Student: The target is a nuclear transport factor 2 family protein from an unclassified Mucilaginibacter: MKKINLLLFPVIGLAFVACNRPSAATVNTSSTKENEAIVRAAFEAFNQHDWSKMASYYAEPAVFLDPEYGTEYVNKTQKESADNHANLEKFSPDIKDSITTMIAAGDKVAIEFISSGITADKKHWKLPVSAVLTLKNGKIIKDATYYNHEK

The starting binder is a nanobody: QVQLVESGGGSVQPGESLRLSCQASGRDLYFASMAWYRQAPGKQRELVARITLSGAAKYGDSAWGRFTISRDNTRNTVYLQMTSLNVEDTAVYYCNGSTDFAGALDDDDDYWGRGTQVTVSS

Predicted structure:
């Protein structure tokens, strides 16, 4: 039988390389530093499996692009995201996301990370992931996630 | 060890509806996806619908616009709501659970139920 890999990584791919923004011309403070801190906090919450705290860093709702959902962005509420991650934790109780690259510029953060774990039935998995996050008013409003969806 | 148990099959007339359900025993095993397949007499088993842990669904040609798959991850149960049934939908319907997922490093396991008969006749 042919099988299709369909594991959702509702994403959280998150970490930053700080981009210096000029602060002198605007009342806008360096949103790059704030965006980086938000993203690192979301990763910390993910790795503690505090799904409601992780989801709280997203806007209500936010839009998500993920290979599992096809080629279109979908709307997700904070509750939907937290519930999906709680189910993912049941599937892989030790799931962890490890940052390897972060590039922050303007309202965007581009990230590479490794998602990995061992499933409840003892299957090992490891998935390189790339994501581009868009932030506004201290919240992630858009999460575009990319990974090899096929096995 | 892990058992998939289908229910909800039966005989109906064309145009009627049925809801199939399949519950996995052994609650410590969570499937990356669950699916419904069917096999009519003399035909190959074909995918009807598949749904992931997050609720993403795909449908085979036979289910096109008439069937809806859903899952309750708390109960490790998958459902198939079938509407506008016709004689060509007569088949044994099988529940499938798969541990295949993106990033998997080990071989996957497939789990199959024994099937439930759906008969659509005038």
């Amino acid at each position: 039988m042919k099988k299709i890999n369909l594991l959702l990584f509702p994403v959280i791919g998150l970490a930053f390389v700080a981009c210096n923004r000029p602060s002198a011309a605007t009342v806008n403070t360096s949103s790059t530093k704030e965006n980086e801190a938000i993203v690192r906090a979301a990763f910390e919450a993910f790795n503690q499996h505090d799904w409601s705290k992780m989801a709280s860093y997203y806007a209500e709702p936010a839009v998500f692009l993920d290979p599992e959902y096809g080629t279109e962005y979908v709307n997700k509420t904070q509750k939907e995201s937290a519930d999906n991650h709680a189910n993912l934790e049941k599937f892989s109780p030790d799931i962890k996301d490890s940052i390897t690259t972060m590039i922050a510029a303007g309202d965007k953060v581009a990230i590479e990370f490794i998602s990995s774990g061992i499933t409840a039935d003892k299957k090992h998995w490891k998935l390189p992931v790339s994501a581009v996050l868009t932030l506004k008013n201290g919240k992630i409003i858009k999460d575009a996630t990319y990974y090899n969806h096929e096995k | 060890q892990v058992q998939l148990v289908e229910s909800g099959g039966g005989s109906v007339q064309p145009g009627e509806s049925l809801r199939l359900s399949c519950q996995a025993s052994g609650r410590d095993l969570y499937f990356a996806s669950m699916a419904w397949y069917r096999q009519a007499p003399g035909k190959q088993r074909e995918l009807v619908a598949r749904i992931t842990l997050s609720g993403a669904a795909k449908y085979g040609d036979s289910a096109w616009g008439r069937f809806t798959i859903s899952r309750d991850n708390t109960r490790n149960t998958v459902y198939l709501q079938m509407t506008s049934l016709n004689v060509e939908d007569t088949a044994v319907y099988y529940c499938n659970g798969s541990t295949d997922f993106a990033g998997a490093l080990d071989d996957d396991d497939d789990y199959w139920g024994r099937g439930t008969q759906v008969t659509v006749s005038s």

Where do they meet?

Tutor: The site includes helical target residues E68, Y69 and N84 to F91, a stretch of strand and loop from T119 to L127, and the tail from Y147 to K151. The binder's CDR1 and CDR2 mostly face the helices, while CDR3 runs along a strand. Numbering is sequential along each chain, not by an antibody scheme. The structures and binding effects, however believable, are computed rather than measured.

Student: What does the first step, Y30I in CDR1, do?

Tutor: Predicted affinity is about unchanged, so the start remains the incumbent, our best design so far. Isoleucine rests against target K90 and F91 as tyrosine does, suggesting that the aromatic ring is dispensable.

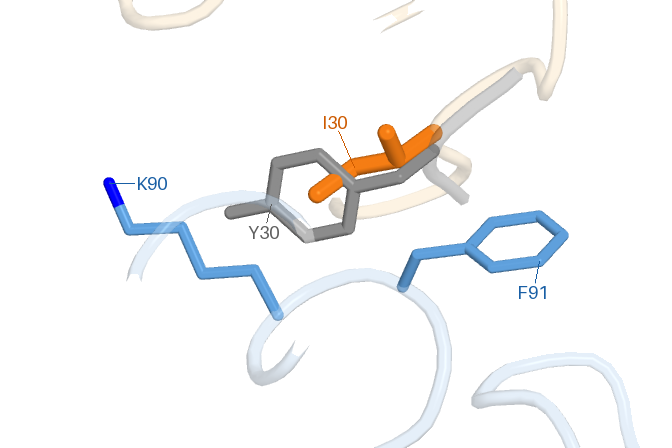
Y30I beside target K90 and F91, with the old side chain gray, the new one orange and target residues blue. Each close-up shows one of several predicted models, with close polar atoms joined by dashes; the text goes by what most predictions agree on, which may be fewer bonds.

Student: And F31R, next door?

Tutor: It is predicted to bind far worse, and no reliable pose emerges. Binder F31 only grazes target F91, so direct contact explains little. Its ring may instead support the shape of CDR1.

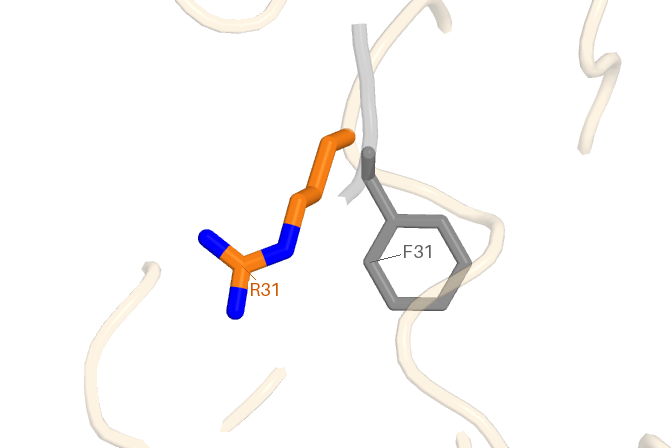
F31R, with no target residue near enough to draw.

Student: What about L29S, also in CDR1?

Tutor: It scores level with the incumbent and is not kept. Serine gives up leucine's contact with target D121, and the binder shifts. Binder D28 takes over that contact and CDR2 gains others, but G103 loses its backbone hydrogen bond to target K126. Gains and losses may cancel.

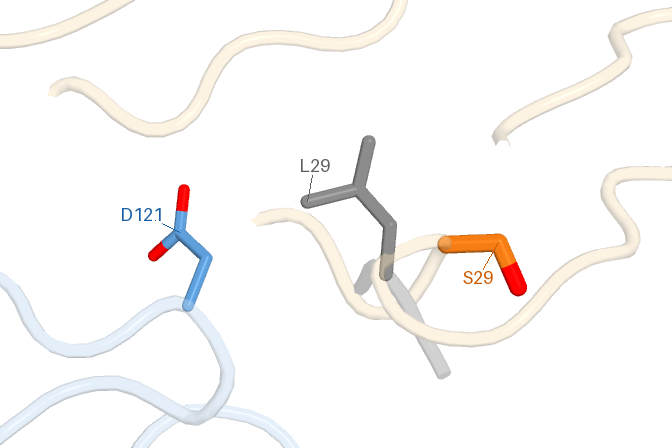
L29S beside target D121.

Student: How does F31E fare?

Tutor: Predicted affinity is far lower, again without a trustworthy pose. Both charges fail here, which suggests that the trouble is losing a hydrophobic ring, whatever the sign of its replacement.

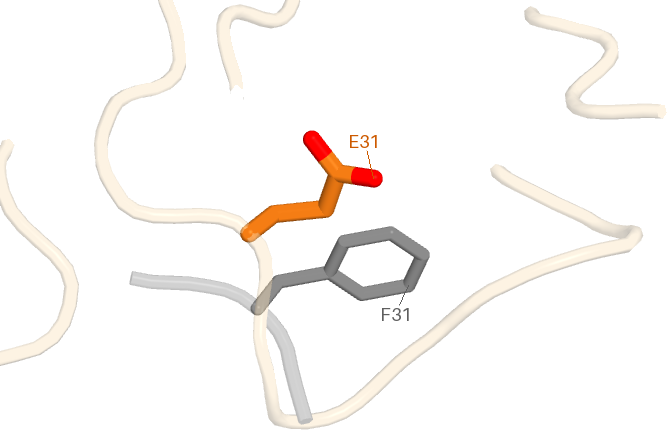
F31E, with no target residue within drawing range.

Student: And D110E, in CDR3?

Tutor: The predicted effect is neutral, and the incumbent stays. Aspartate merely brushes target K3. The longer glutamate keeps the charge and finds no lasting partner, though the pose moves.

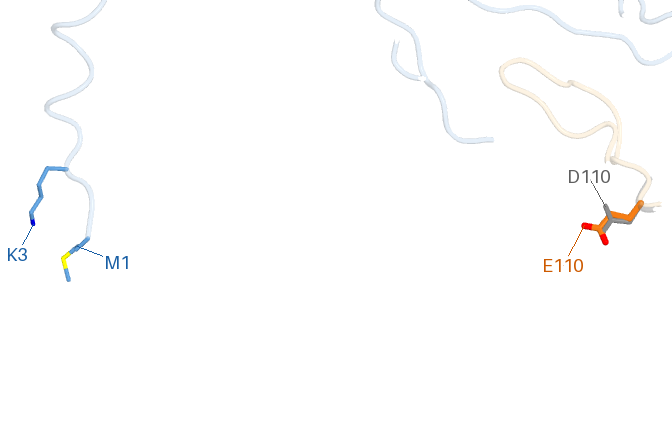
D110E with target M1 and K3.

Student: What comes of A56G, in CDR2?

Tutor: It is predicted to bind better and becomes the incumbent. Alanine leans on target E68 and Y69, whereas glycine makes a backbone-to-backbone hydrogen bond with E68. Binder T52 and S54 also gain hydrogen bonds to E68. Removing the methyl group probably lets the loop fit more closely around that glutamate.

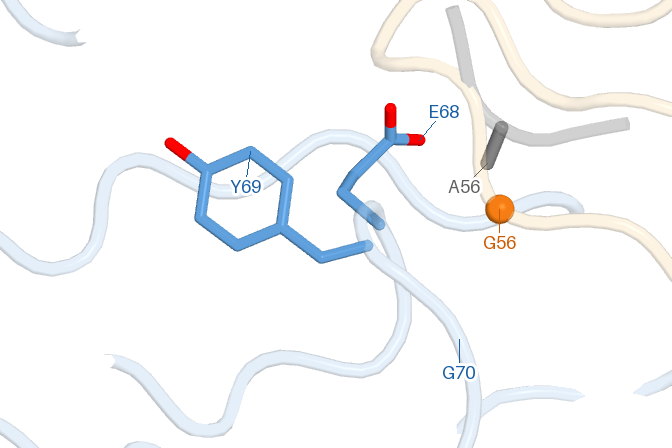
A56G with target E68, Y69 and G70.

Student: With G56 carried forward, what does A32S in CDR1 do?

Tutor: It scores below the incumbent. Both side chains touch target F91, but serine gains no hydrogen bond to the target. An unpaired hydroxyl may suit that aromatic surface poorly.

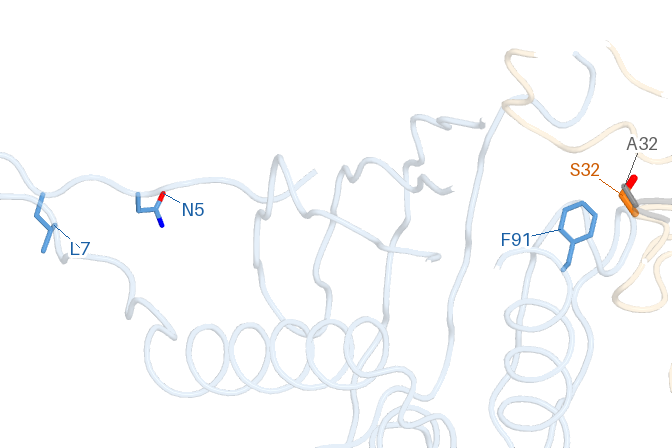
A32S with target N5, L7 and F91.

Student: And S54A, in CDR2?

Tutor: Predicted affinity holds steady, so serine stays. Alanine loses the hydroxyl's hydrogen bonds to target E68 and N84, yet keeps the backbone bond to E68 and the packing against E68 and Y69. Those seem to matter more.

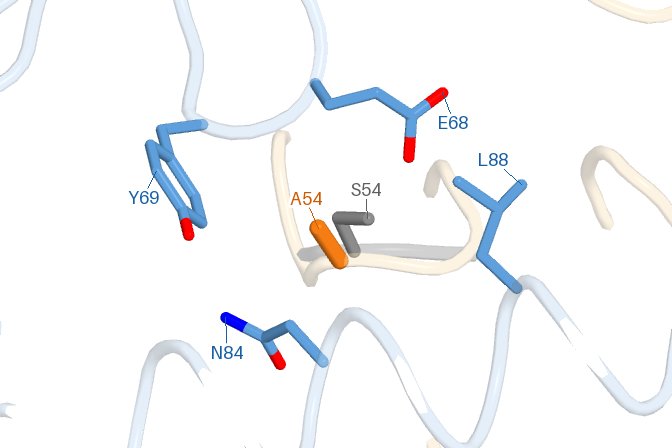
S54A among target E68, Y69, N84 and L88.

Student: What about T52S+F101V, spanning CDR2 and CDR3?

Tutor: The pair makes a far poorer predicted binder, with no dependable pose. In the incumbent, T52 hydrogen-bonds to target E68, and F101 lies against target F91, T119 and W125. Both side chains shrink, possibly loosening both patches, but neither mutation can be singled out.

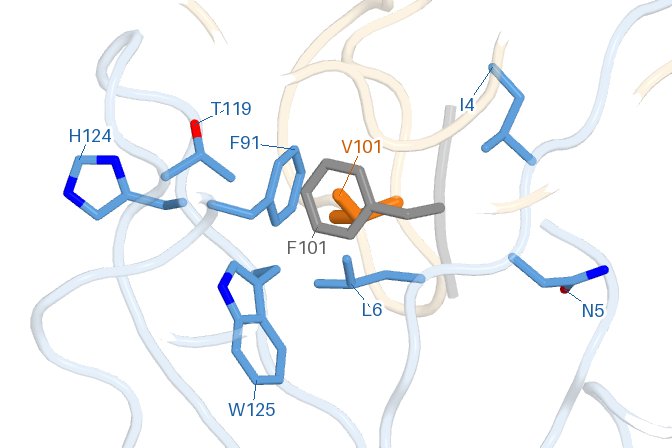
F101V with target residues including F91, T119 and W125.

Student: How does L53V in CDR2 do?

Tutor: Its predicted effect is negative. Leucine spans target L88 and F91, while the shorter valine reaches only F91. The binder repositions, and T52 and S54 lose hydrogen bonds to target E68. New contacts, including those from binder K58, apparently do not compensate.

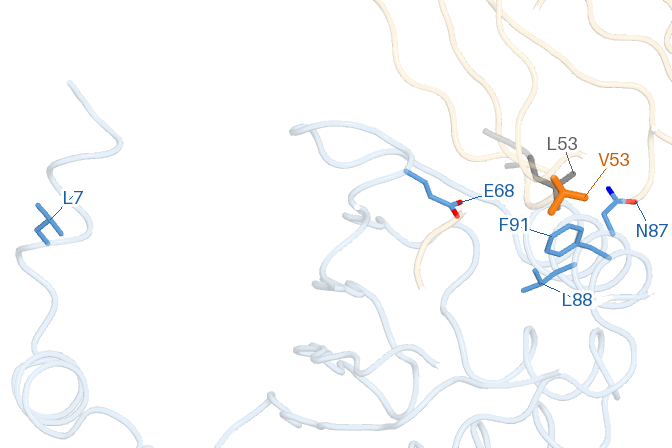
L53V near target E68, N87, L88 and F91.

Student: And T52V alone?

Tutor: It scores far below the incumbent. Valine resembles threonine in shape and still touches target E68, but has no hydroxyl to bond with its side chain and backbone. The pose shifts, and binder S54 and G56 lose their backbone bonds to E68 too. That hydroxyl appears to organize the loop's grip.

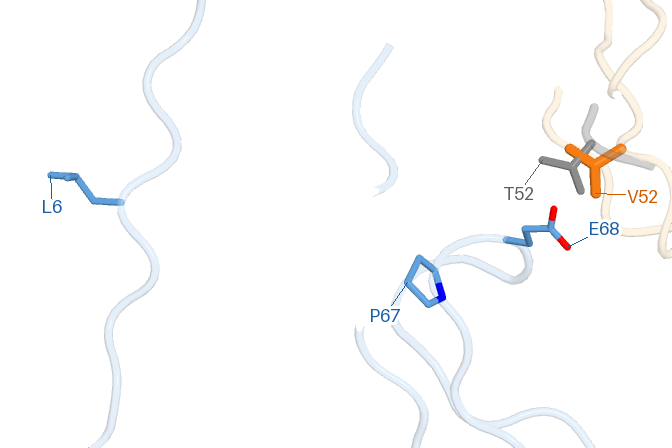
T52V with target L6, P67 and E68.

Student: What does A102S do in CDR3?

Tutor: Predicted affinity is much lower. Serine keeps alanine's packing against target L127 and Y147, and adds hydrogen bonds to H149 and the N148 backbone, so the contacts do not explain the drop. Perhaps stripping water from the hydroxyl costs more than those bonds repay.

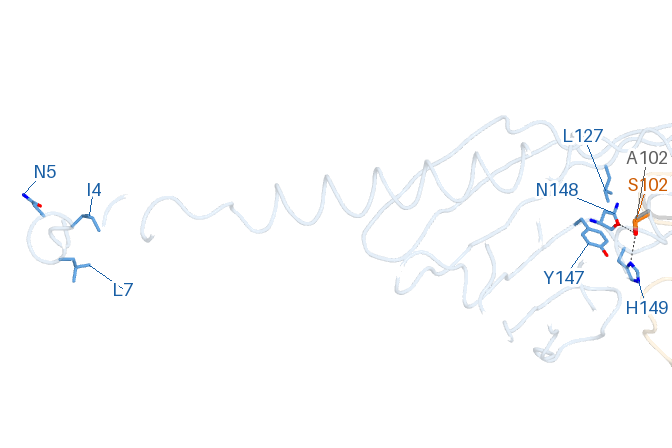
A102S near target L127, Y147, N148 and H149.

Student: And R50P+D110Q, in CDR2 and CDR3?

Tutor: This step is predicted to bind far worse. Neither position holds a stable target contact before or after, although binder L29 loses touch with target D121. Proline could distort the strand leading into CDR2, but its effect is not isolated.

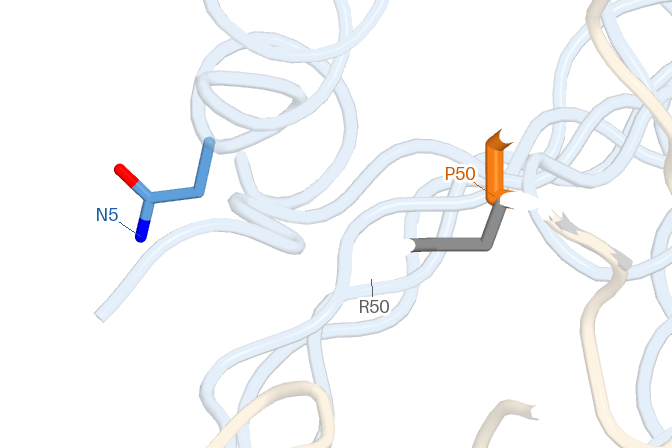
R50P with target N5.

Student: What about G56R+D100F, in the same two loops?

Tutor: The predicted effect is strongly negative. Arginine meets target Y69 but forfeits glycine's backbone bond to E68, and binder T52 loses its bond to the E68 backbone. Phenylalanine reaches target E150 and K151, where aspartate has no regular partner. Disturbing CDR2 is a plausible cause, though either mutation could contribute.

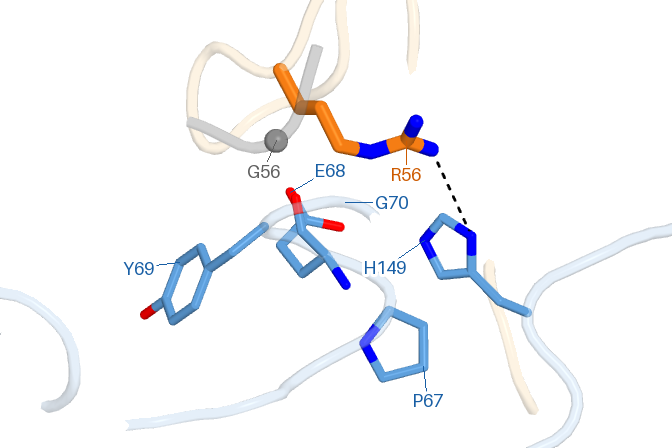
G56R near target P67, E68, Y69 and G70.

Student: Back in CDR1, how does Y30L fare?

Tutor: Predicted affinity is higher, and L30 joins G56 in the incumbent. In this background tyrosine contacts target K90, while leucine contacts both N87 and K90. Since isoleucine makes no difference in the starting design, the benefit may come from leucine's particular shape, although the backgrounds differ.

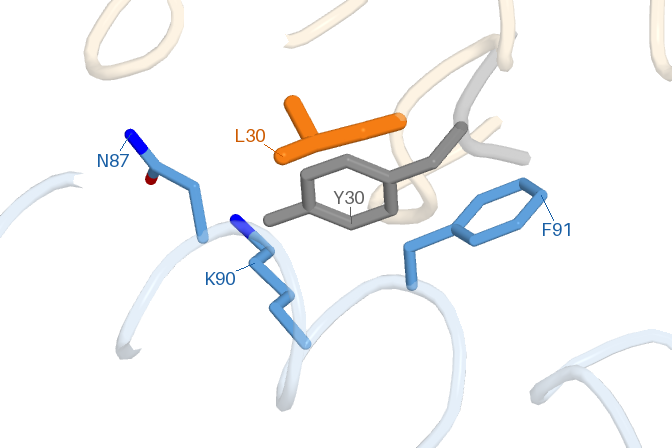
Y30L with target N87, K90 and F91.

Student: And L105V, in CDR3?

Tutor: It is a poorer predicted binder than the new incumbent. Valine preserves the backbone hydrogen bond and packing with target H124 but loses W125. Leucine's extra length seems necessary to reach that ring.

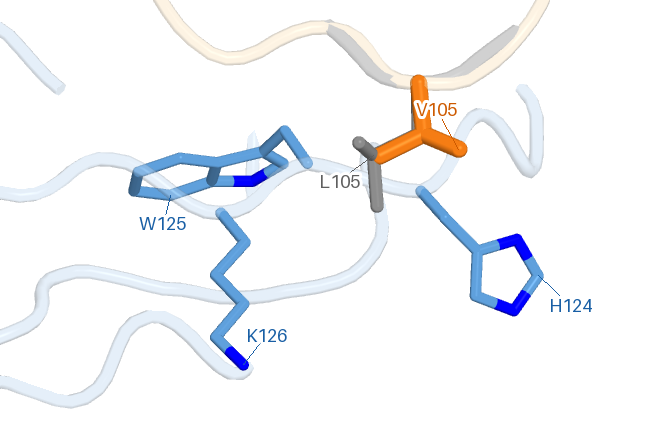
L105V beside target H124, W125 and K126.

Student: What follows from S98D, also in CDR3?

Tutor: It scores below the incumbent. Serine has no persistent target contact, whereas aspartate forms a salt bridge with target K151. Some packing is added elsewhere, but binder G103 and L105 lose their backbone bonds to target K126 and H124, and binder T52 loses a bond to target E68. The bridge may pull CDR3 away from its strand pairing.

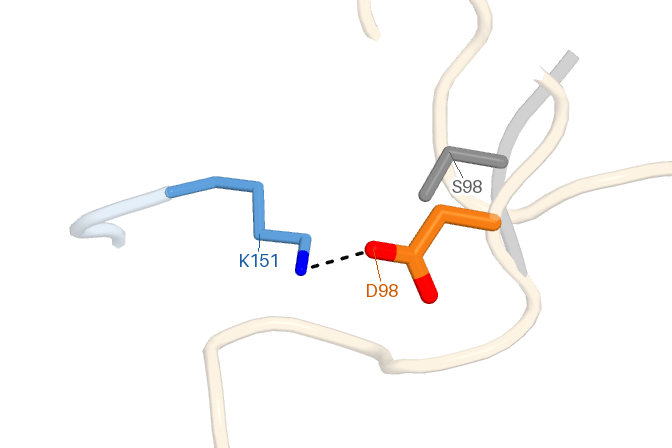
S98D with target K151.

Student: And F101M+D108P, both in CDR3?

Tutor: The pair is predicted to bind better and becomes the incumbent. Methionine sits against target F91 and W125 just as phenylalanine does, and position 108 has no sustained contact either way, so the contacts leave the gain unexplained. Flexible methionine might fit more comfortably, or proline might stiffen the loop, but neither can be credited alone.

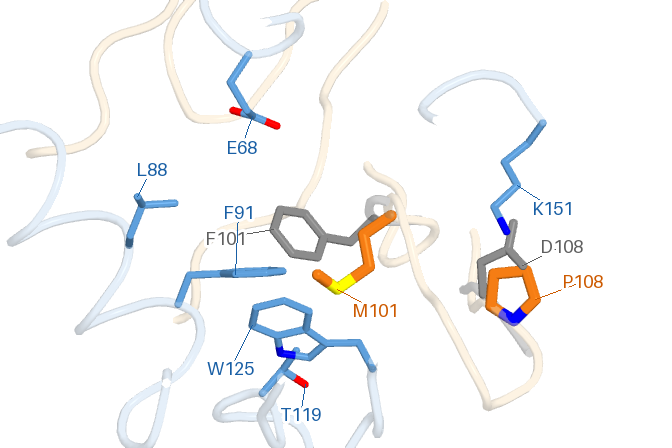
F101M+D108P with target residues including F91, W125 and K151.

Student: Which design is best overall?

Tutor: The one carrying Y30L+A56G+F101M+D108P, predicted to bind far better than the start, with a confidently modelled interface: QVQLVESGGGSVQPGESLRLSCQASGRDLLFASMAWYRQAPGKQRELVARITLSGGAKYGDSAWGRFTISRDNTRNTVYLQMTSLNVEDTAVYYCNGSTDMAGALDDPDDYWGRGTQVTVSS

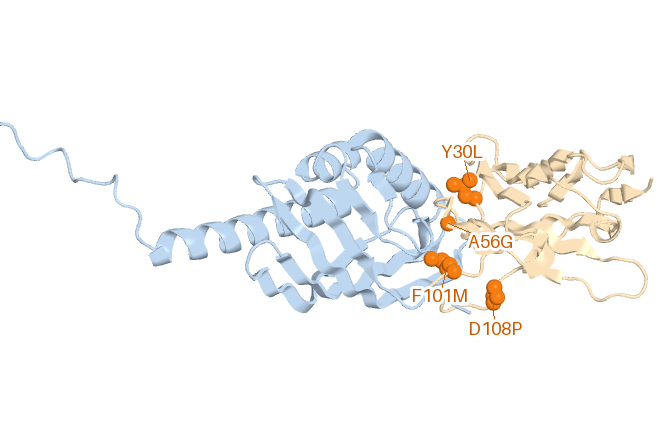
The whole final complex, with the target pale blue, the binder pale orange and side chains that differ from the start as orange spheres.

Student: So what does this target want from a binder?

Tutor: The predictions favor a close fit of CDR2 around target E68, with threonine's hydroxyl at binder position 52 and glycine at 56. Either serine or alanine serves at 54.

Along target N87 to F91, they favor nonpolar binder side chains of suitable reach: leucine at 30 and 53, and alanine at 32. In CDR3, they favor a large hydrophobic residue at 101 between target F91 and W125, alanine at 102 and leucine at 105, with the backbones of binder 103 and 105 paired to target K126 and H124. Methionine at 101 and proline at 108 are supported as a pair.

They argue against charging binder position 31, shortening the leucines at 53 and 105, or adding hydroxyls at 32 and 102. They also warn against a new salt bridge or packing contact that comes at the expense of those backbone hydrogen bonds or the ones around target E68.